The binder covered a patch of strands and loops on an S1 motif domain-containing protein from Porticoccus sp. Methionine, isoleucine, proline and valine side chains made much of this surface nonpolar, while lysines, an arginine and aspartates lay around them. The binder, an 80-residue miniprotein, met it with two helices.

Target sequence: MSDISAQELKTTTIHIPSKDIYRTKDIDGLIKFTLKKQIENVCGKYGYVLEDSVSIVKRSIGKIVTHNGISNIEYNITYKMDSIYPCKGDIYEAVVDSITKMGLISYLKLESDKFNSVKESPILIIVPQMYLDKDLDSYVKNQKIKIEVLDKRVKYRAKQIQVVGKIV

Starting binder sequence: MSHKKRKEKRRRKEEEEEELLEELLLRRMLLLLLLLELRAQKGGGEEDEEEELREFFEDIFDEFDFYLEMRDKQEKKKKQ

The two are predicted to dock like this:
Amino acid sequence: MSDISAQELKTTTIHIPSKDIYRTKDIDGLIKFTLKKQIENVCGKYGYVLEDSVSIVKRSIGKIVTHNGISNIEYNITYKMDSIYPCKGDIYEAVVDSITKMGLISYLKLESDKFNSVKESPILIIVPQMYLDKDLDSYVKNQKIKIEVLDKRVKYRAKQIQVVGKIV
Amino acid sequence: MSHKKRKEKRRRKEEEEEELLEELLLRRMLLLLLLLELRAQKGGGEEDEEEELREFFEDIFDEFDFYLEMRDKQEKKKKQ
Repeated sequence: MSDISAQELKTTTIHIPSKDIYRTKDIDGLIKFTLKKQIENVCGKYGYVLEDSVSIVKRSIGKIVTHNGISNIEYNITYKMDSIYPCKGDIYEAVVDSITKMGLISYLKLESDKFNSVKESPILIIVPQMYLDKDLDSYVKNQKIKIEVLDKRVKYRAKQIQVVGKIV
Repeated sequence: MSHKKRKEKRRRKEEEEEELLEELLLRRMLLLLLLLELRAQKGGGEEDEEEELREFFEDIFDEFDFYLEMRDKQEKKKKQ
């Protein structure tokens, strides 16, 4: 396992419709599913939260909350999760998706099979032409490259972190 | 004009538009990088240099967002 991701402990409040709580035999499962749907596979305040990394550490007793005639159950949740947060100077192995006159469009290569395309990877890596170490036409699709992070952009709820890097 | 010839003309036009977009974005990125290097040579403060570099990278992110959006639109047109 690389040191690209980190495990973090967080606390949050979630609301689940009261009727969904009454209909389930597995309240803890519904809570976990609800939280995972909200935070996994998207960027949050602390980076991209990896799929299937959320685990519940503890939860509060449910509290009925009514707003505009709609009844929800409020839970305060303490949970663990794994997240990716690129920092300037980090070294990543990336895979080239496409070669353009502007540079390379690539993505973070992880050992997981689910991160095998530019659209599914948690990190989109842009290598502008001026940061390449070879002629542009020497690169090919699916080539592995090493890049150093120069900057990143993390937008709330985005499906990917964007990184600008240089070849190392 | 046959449907095959018309389809080839549309593909060639789309390829020319994408190539022009890539060239314009490349020229803009190179100009911005040059301007950043020139400002660094004038000895701006560390905070000013960091802010300028951040703005430069934000422009790079925006240009690539625009490029990728246009590429996705063209892919959807091909499927229709």

All structures and binding effects here were computed, and only experiments could confirm them. Each mutant was compared with the parent sequence, the best design up to that point. Changed residues always belong to the binder, and the residues they touch belong to the target.

The first mutant was L26->F + F56->L + Y67->F. On helix 1, L26 lay against target K101 and M102; on helix 2, F56 grazed Y131, and Y67 rested on T100, M102 and I105. Predicted binding was reduced, and the model found no reliable pose. Phenylalanine may have crowded position 26, although the other changes could also have been responsible.

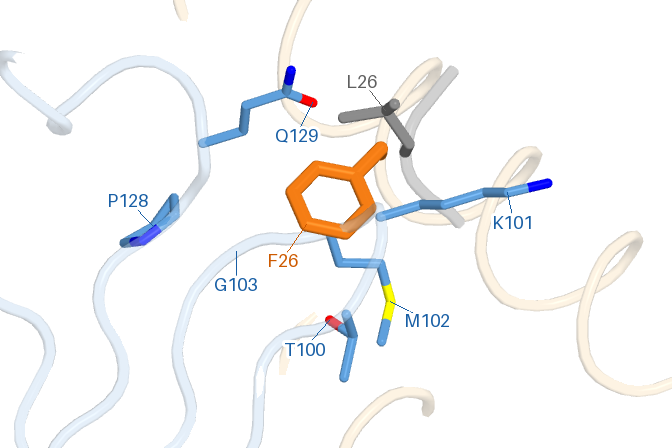
L26->F near target K101 and M102, overlaid on the parent's pose, with the old side chain gray, the new one orange and target residues blue. In every panel, a dashed line is a polar contact in that particular model; a bond that most other predictions lack is treated as absent in the text.

In E19->S + I60->V, the glutamate had only brushed target K101, while the isoleucine sat on P128. The predicted effect was negative, and the binder's placement became uncertain. Shortening both side chains plausibly cost a favorable charge and some nonpolar contact.

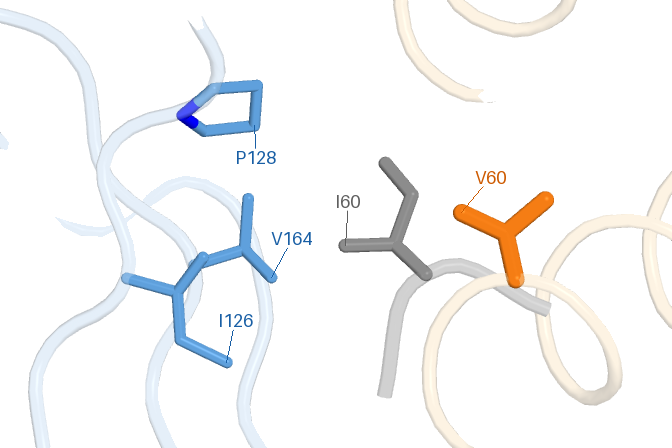
I60->V near target I126, P128 and V164, overlaid on the parent's pose.

Next came E22->Q + F57->L + D65->N + K77->R. E22 touched target K101, and F57 covered Y131, L150, D151 and V164. D65 formed a salt bridge with R153 and a hydrogen bond with Q162, whereas K77 had no lasting partner. This mutant was predicted to bind much more weakly, without a dependable pose. Losing the ring at 57 and the charge at 65 offered two likely explanations.

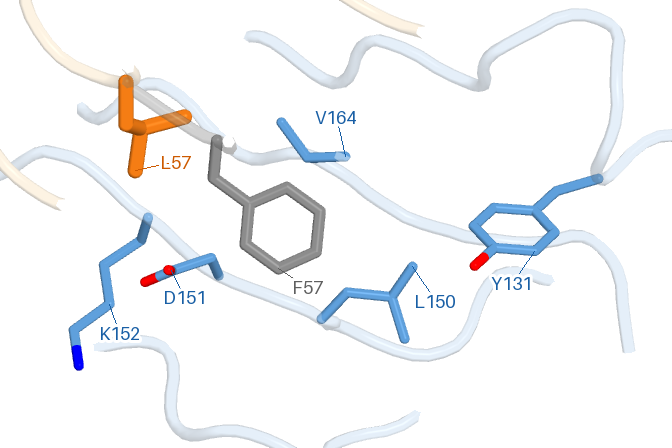
F57->L beside target Y131, L150, D151 and V164.

E22->D + F57->Y + E58->K + D65->E revisited three of those positions and also replaced E58, which formed a salt bridge with target R153. The combination was predicted to improve binding and became the parent sequence. D22 stayed on K101, Y57 lay on L150, D151 and V164, and K58 only skimmed R153. E65 held R153 and Q162 and added a salt bridge with K155, while binder F61 gained contact with D151. Glutamate's extra reach may have offset the bridge lost at 58.

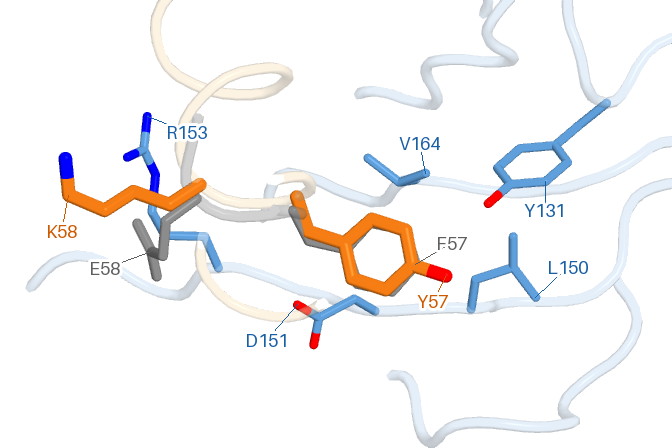
F57->Y + E58->K with target Y131, L150, D151, R153 and V164.

L33->Y + K58->D altered a leucine resting on target M130 and the lysine at the edge of R153. By the model, this mutant was far less likely to bind, and no convincing pose emerged. An acid near arginine would ordinarily seem favorable, and the contacts did not explain the loss.

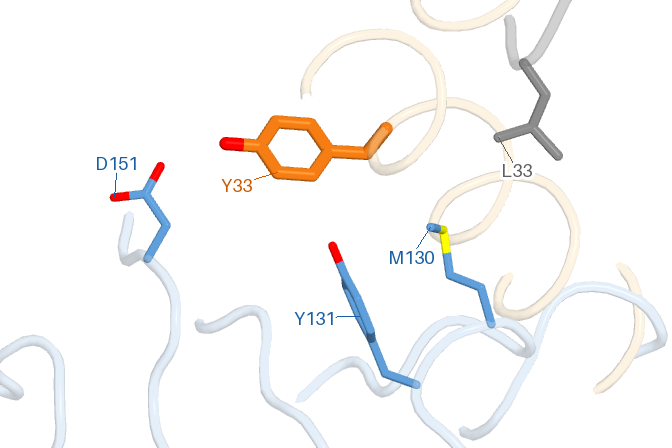
L33->Y near target M130 and Y131, overlaid on the parent's pose.

D22->Q + E23->S replaced two acids facing target K101, one packed against it and the other forming a salt bridge. Predicted binding was improved, and both changes were carried forward. Q22 spread across T100, K101 and M102 and hydrogen-bonded to the K101 backbone, while S23 also hydrogen-bonded to K101. Elsewhere, binder M29 gained contact with M130 and Y67 with M102, although F56 lost M130 and I60 lost P128 and V164. The longer, neutral glutamine probably fitted this loop well, since its amide can donate a hydrogen bond that aspartate cannot.

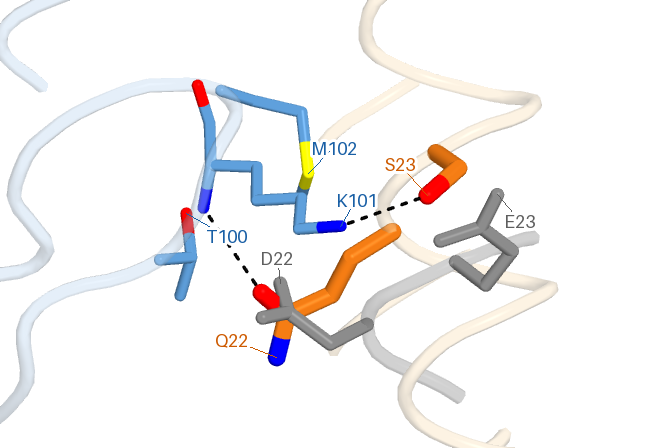
D22->Q + E23->S against target T100, K101 and M102.

L26->F + L33->Q + E65->L + Y67->A involved both helices. The leucines covered target K101, M102 and M130; E65 engaged R153, K155 and Q162; and Y67 lay over T100, M102 and I105. The predicted effect was strongly negative, with no trustworthy pose. Leucine cannot form salt bridges and alanine covers little of a ring's footprint, so several supports probably vanished together.

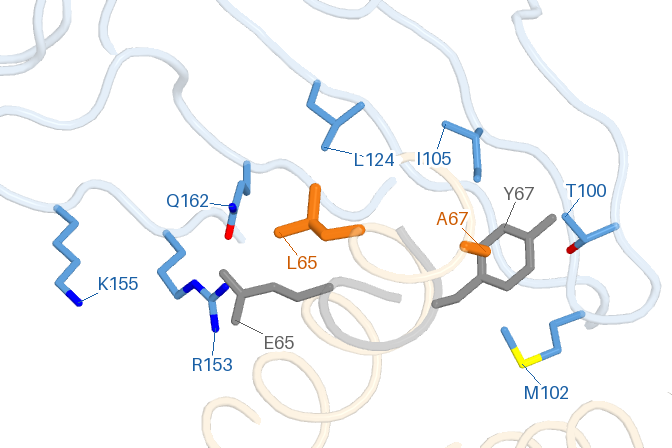
E65->L + Y67->A with target T100, M102, I105, R153, K155 and Q162.

Before E19->Q + L26->Q + L68->D + R71->Q, E19 formed a salt bridge with target K101, and L26 lay on K101 and M102. L68 touched I105 and L124, while R71 paired with D97 and hydrogen-bonded to S98. These changes were predicted to impair binding severely, and the model could not place the binder reliably. They neutralized two charged partners and put polar groups against nonpolar surface, where shedding water would likely be costly.

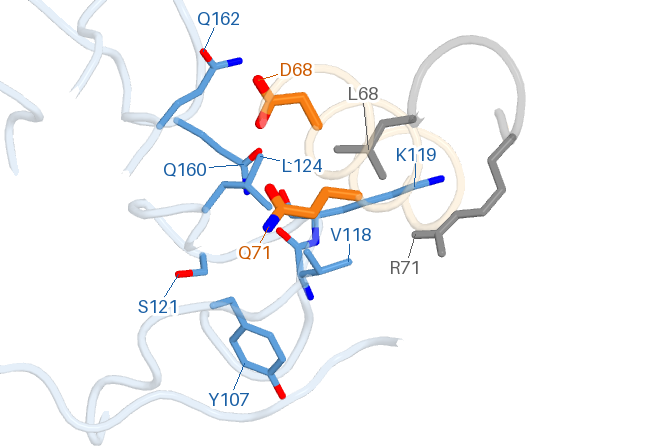
R71->Q + L68->D near target V118, K119 and L124, overlaid on the parent's pose.

Q22->L + F61->Y + E65->K + L68->I included the binder's F61, which nestled among target D151, K152, R153, Q162, V163 and V164. Q22 held the K101 loop, E65 bridged R153 and K155, and L68 met I105 and L124. Predicted binding fell sharply, and the pose was unresolved. Lysine at 65 may have been repelled by its basic neighbors, and leucine at 22 could not supply the side-chain hydrogen bond.

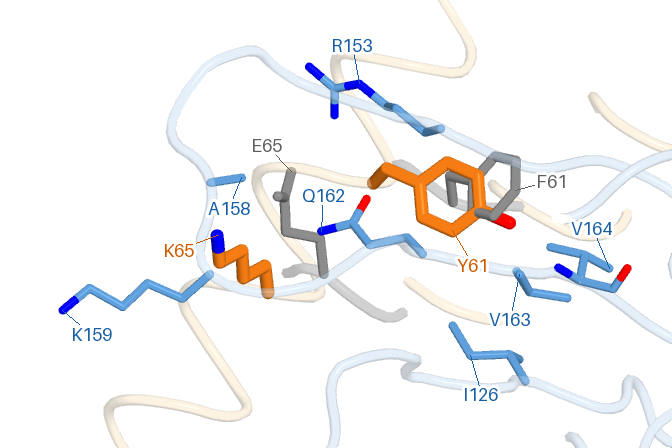
F61->Y + E65->K with target I126, R153, Q162 and V164.

L33->Y + F66->Y changed the leucine on target M130 and a phenylalanine with no regular target contact. The mutant was much less likely to bind, by the model, and lacked a credible pose. The parent's contacts offered no clear reason, nor could the two tyrosines be judged separately.

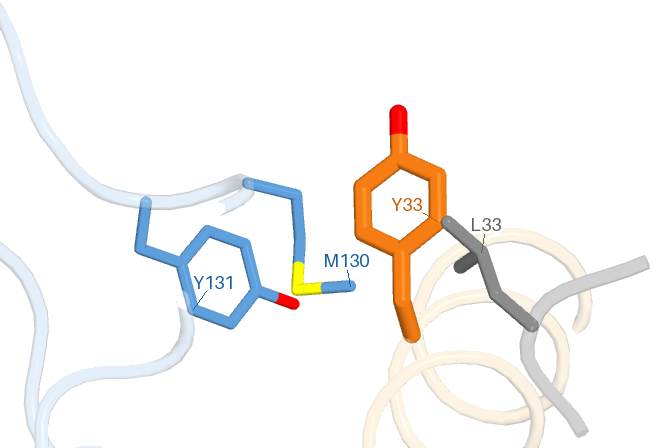
L33->Y beside target M130 and Y131.

In M29->L + E50->R, the methionine spanned target M102 and M130, while the glutamate had no steady partner. The predicted effect was large and negative. L29 retained only M102, and R50 found no partner either. Binder I60 regained P128, but E19 lost its salt bridge with K101 and Q22 lost M102. Branched leucine may have lacked the reach to span both target methionines, though a contribution from R50 could not be excluded.

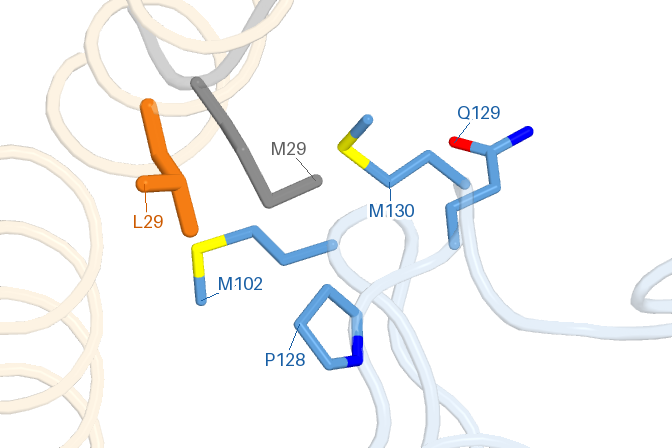
M29->L with target M102, P128 and M130.

Another mutant carried Q22->D + L25->E + F56->A + F64->Y. Q22 lay along target T100, K101 and M102, L25 touched M102, F56 brushed M130 and Y131, and F64 sat on M102, I105 and I126. It was predicted to bind far more weakly, and no firm pose was found. A carboxylate at 25 and a hydroxyl at 64 probably suited the nonpolar surface around M102 poorly.

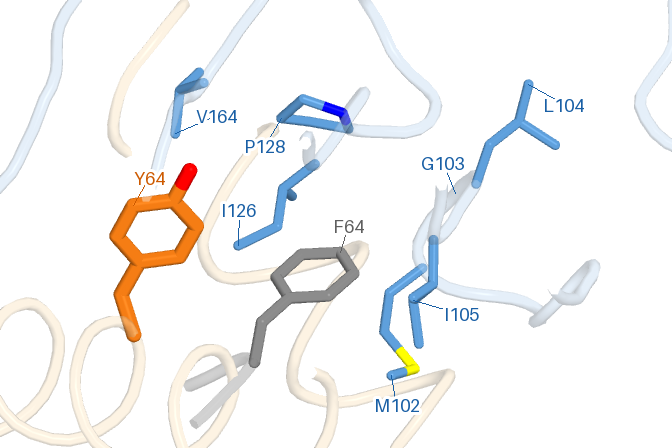
F64->Y near target M102, I105 and I126, overlaid on the parent's pose.

L30->Q + L33->Y + E63->L changed the leucine on target M130 along with two residues that made no consistent target contact. The predicted effect was positive, making this the new parent sequence. Q30 lightly touched Q129, Y33 lay on M130, and L63 made a new contact with M102. Extra nonpolar cover for M102 was a plausible source of the gain. Since L33->Y had also appeared in two losing mutants, its effect seemed to depend on the accompanying changes.

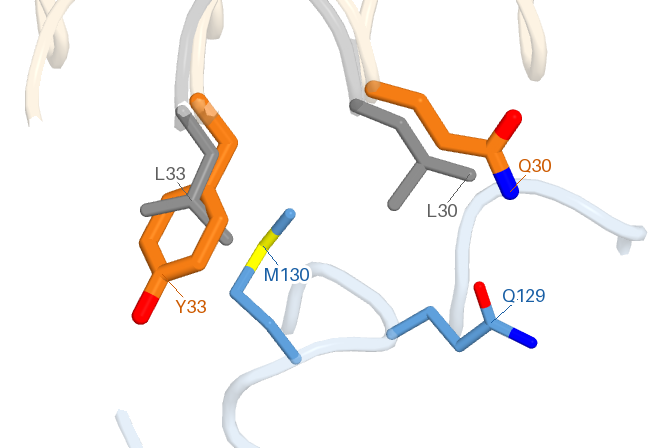
L33->Y + L30->Q beside target Q129 and M130.

F61->Q + R71->V replaced the ring lying between target strands D151–R153 and Q162–V164, and the arginine bound to D97 and S98. Predicted binding was greatly reduced, with the binder's position left in doubt. Glutamine probably could not match the ring's broad packing, and valine could form neither of arginine's polar interactions.

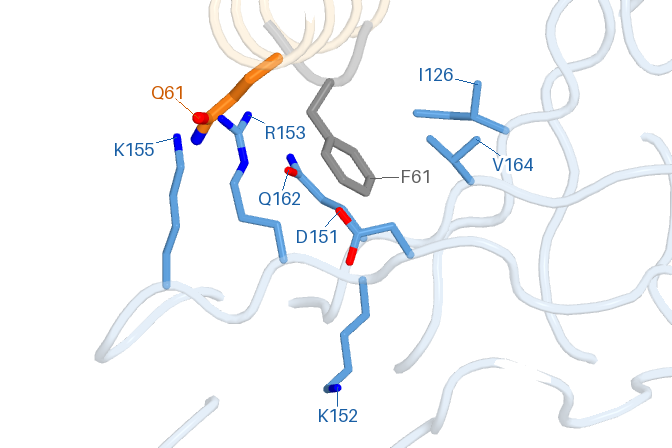
F61->Q near target D151, R153, Q162 and V164, overlaid on the parent's pose.

In M29->L + L68->F, the original residues touched target M102 and M130, and I105 and L124, respectively. The pair was predicted to impair binding substantially and gave no reliable pose. This repeated loss with L29 was consistent with a preference for methionine, but phenylalanine might also have been too bulky at 68.

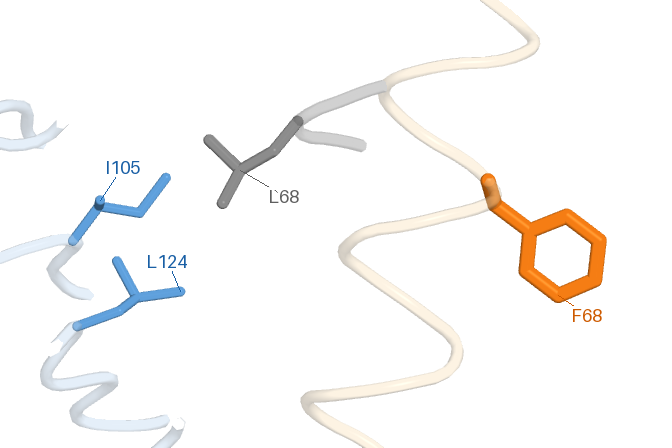
L68->F near target I105 and L124, overlaid on the parent's pose.

E16->A + A40->R + L53->H involved three residues without steady target contacts. Predicted binding was essentially unchanged, and the parent sequence was retained. The replacements likewise found no partners, which probably explained the tolerance, although binder F56 picked up contact with Y131.

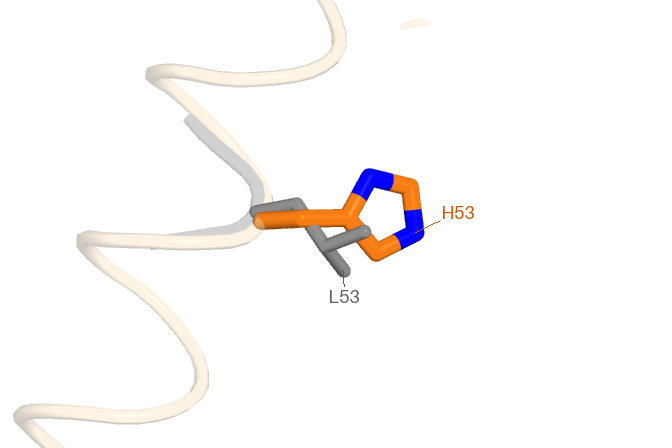
L53->H, with no target residue near enough to be drawn.

S23->Q + F61->Y + D62->K + L68->G replaced a serine hydrogen-bonded to target K101, the ring between the strands, an aspartate paired with R153, and the leucine on I105 and L124. The model made this mutant far less likely to bind and settled on no pose. Lysine may have repelled R153, while glycine removed a packing side chain and could have weakened the helix.

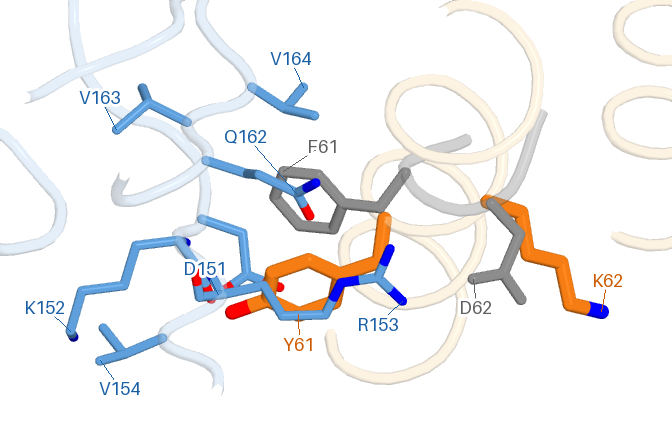
F61->Y + D62->K near target D151, R153, Q162 and V164, overlaid on the parent's pose.

The best design overall was the one produced by L30->Q + L33->Y + E63->L. Relative to the start, it also carried E22->Q + E23->S + F57->Y + E58->K + D65->E. It was predicted to bind much more tightly than the starting binder, and its interface was modelled with confidence.

Final binder sequence: MSHKKRKEKRRRKEEEEEELLQSLLLRRMQLLYLLLELRAQKGGGEEDEEEELREFYKDIFDLFEFYLEMRDKQEKKKKQ

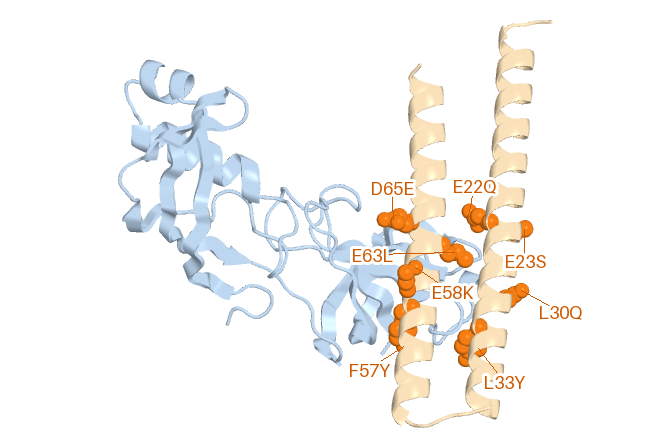
The final complex, with the target pale blue, the binder pale orange and side chains that differ from the start shown as orange spheres.

The predictions favored a nonpolar core around target M102, I105 and I126, supplied by binder L25, L26, M29, L63, F64 and Y67, with L68 extending it to L124. M29 also reached M130, where Y33 and F56 lay. The strands bearing D151 and V164 were best served by aromatic rings, Y57 and F61. Around this core, the favored binder had acids at 62 and 65 for R153, with glutamate at 65 also reaching K155. E19, R71 and D72 paired with target K101, D97 and K119, respectively, while neutral Q22 and S23 hydrogen-bonded to K101.

Because changes always came in groups, these preferences remained inferences about individual positions. The predictions argued against putting polar groups into the core, shrinking its rings, placing lysine at 62 or 65, or stripping the charge from 71. Even conservative swaps deserved caution, as every mutant that replaced binder L26, M29, F61 or L68 was predicted to bind more weakly.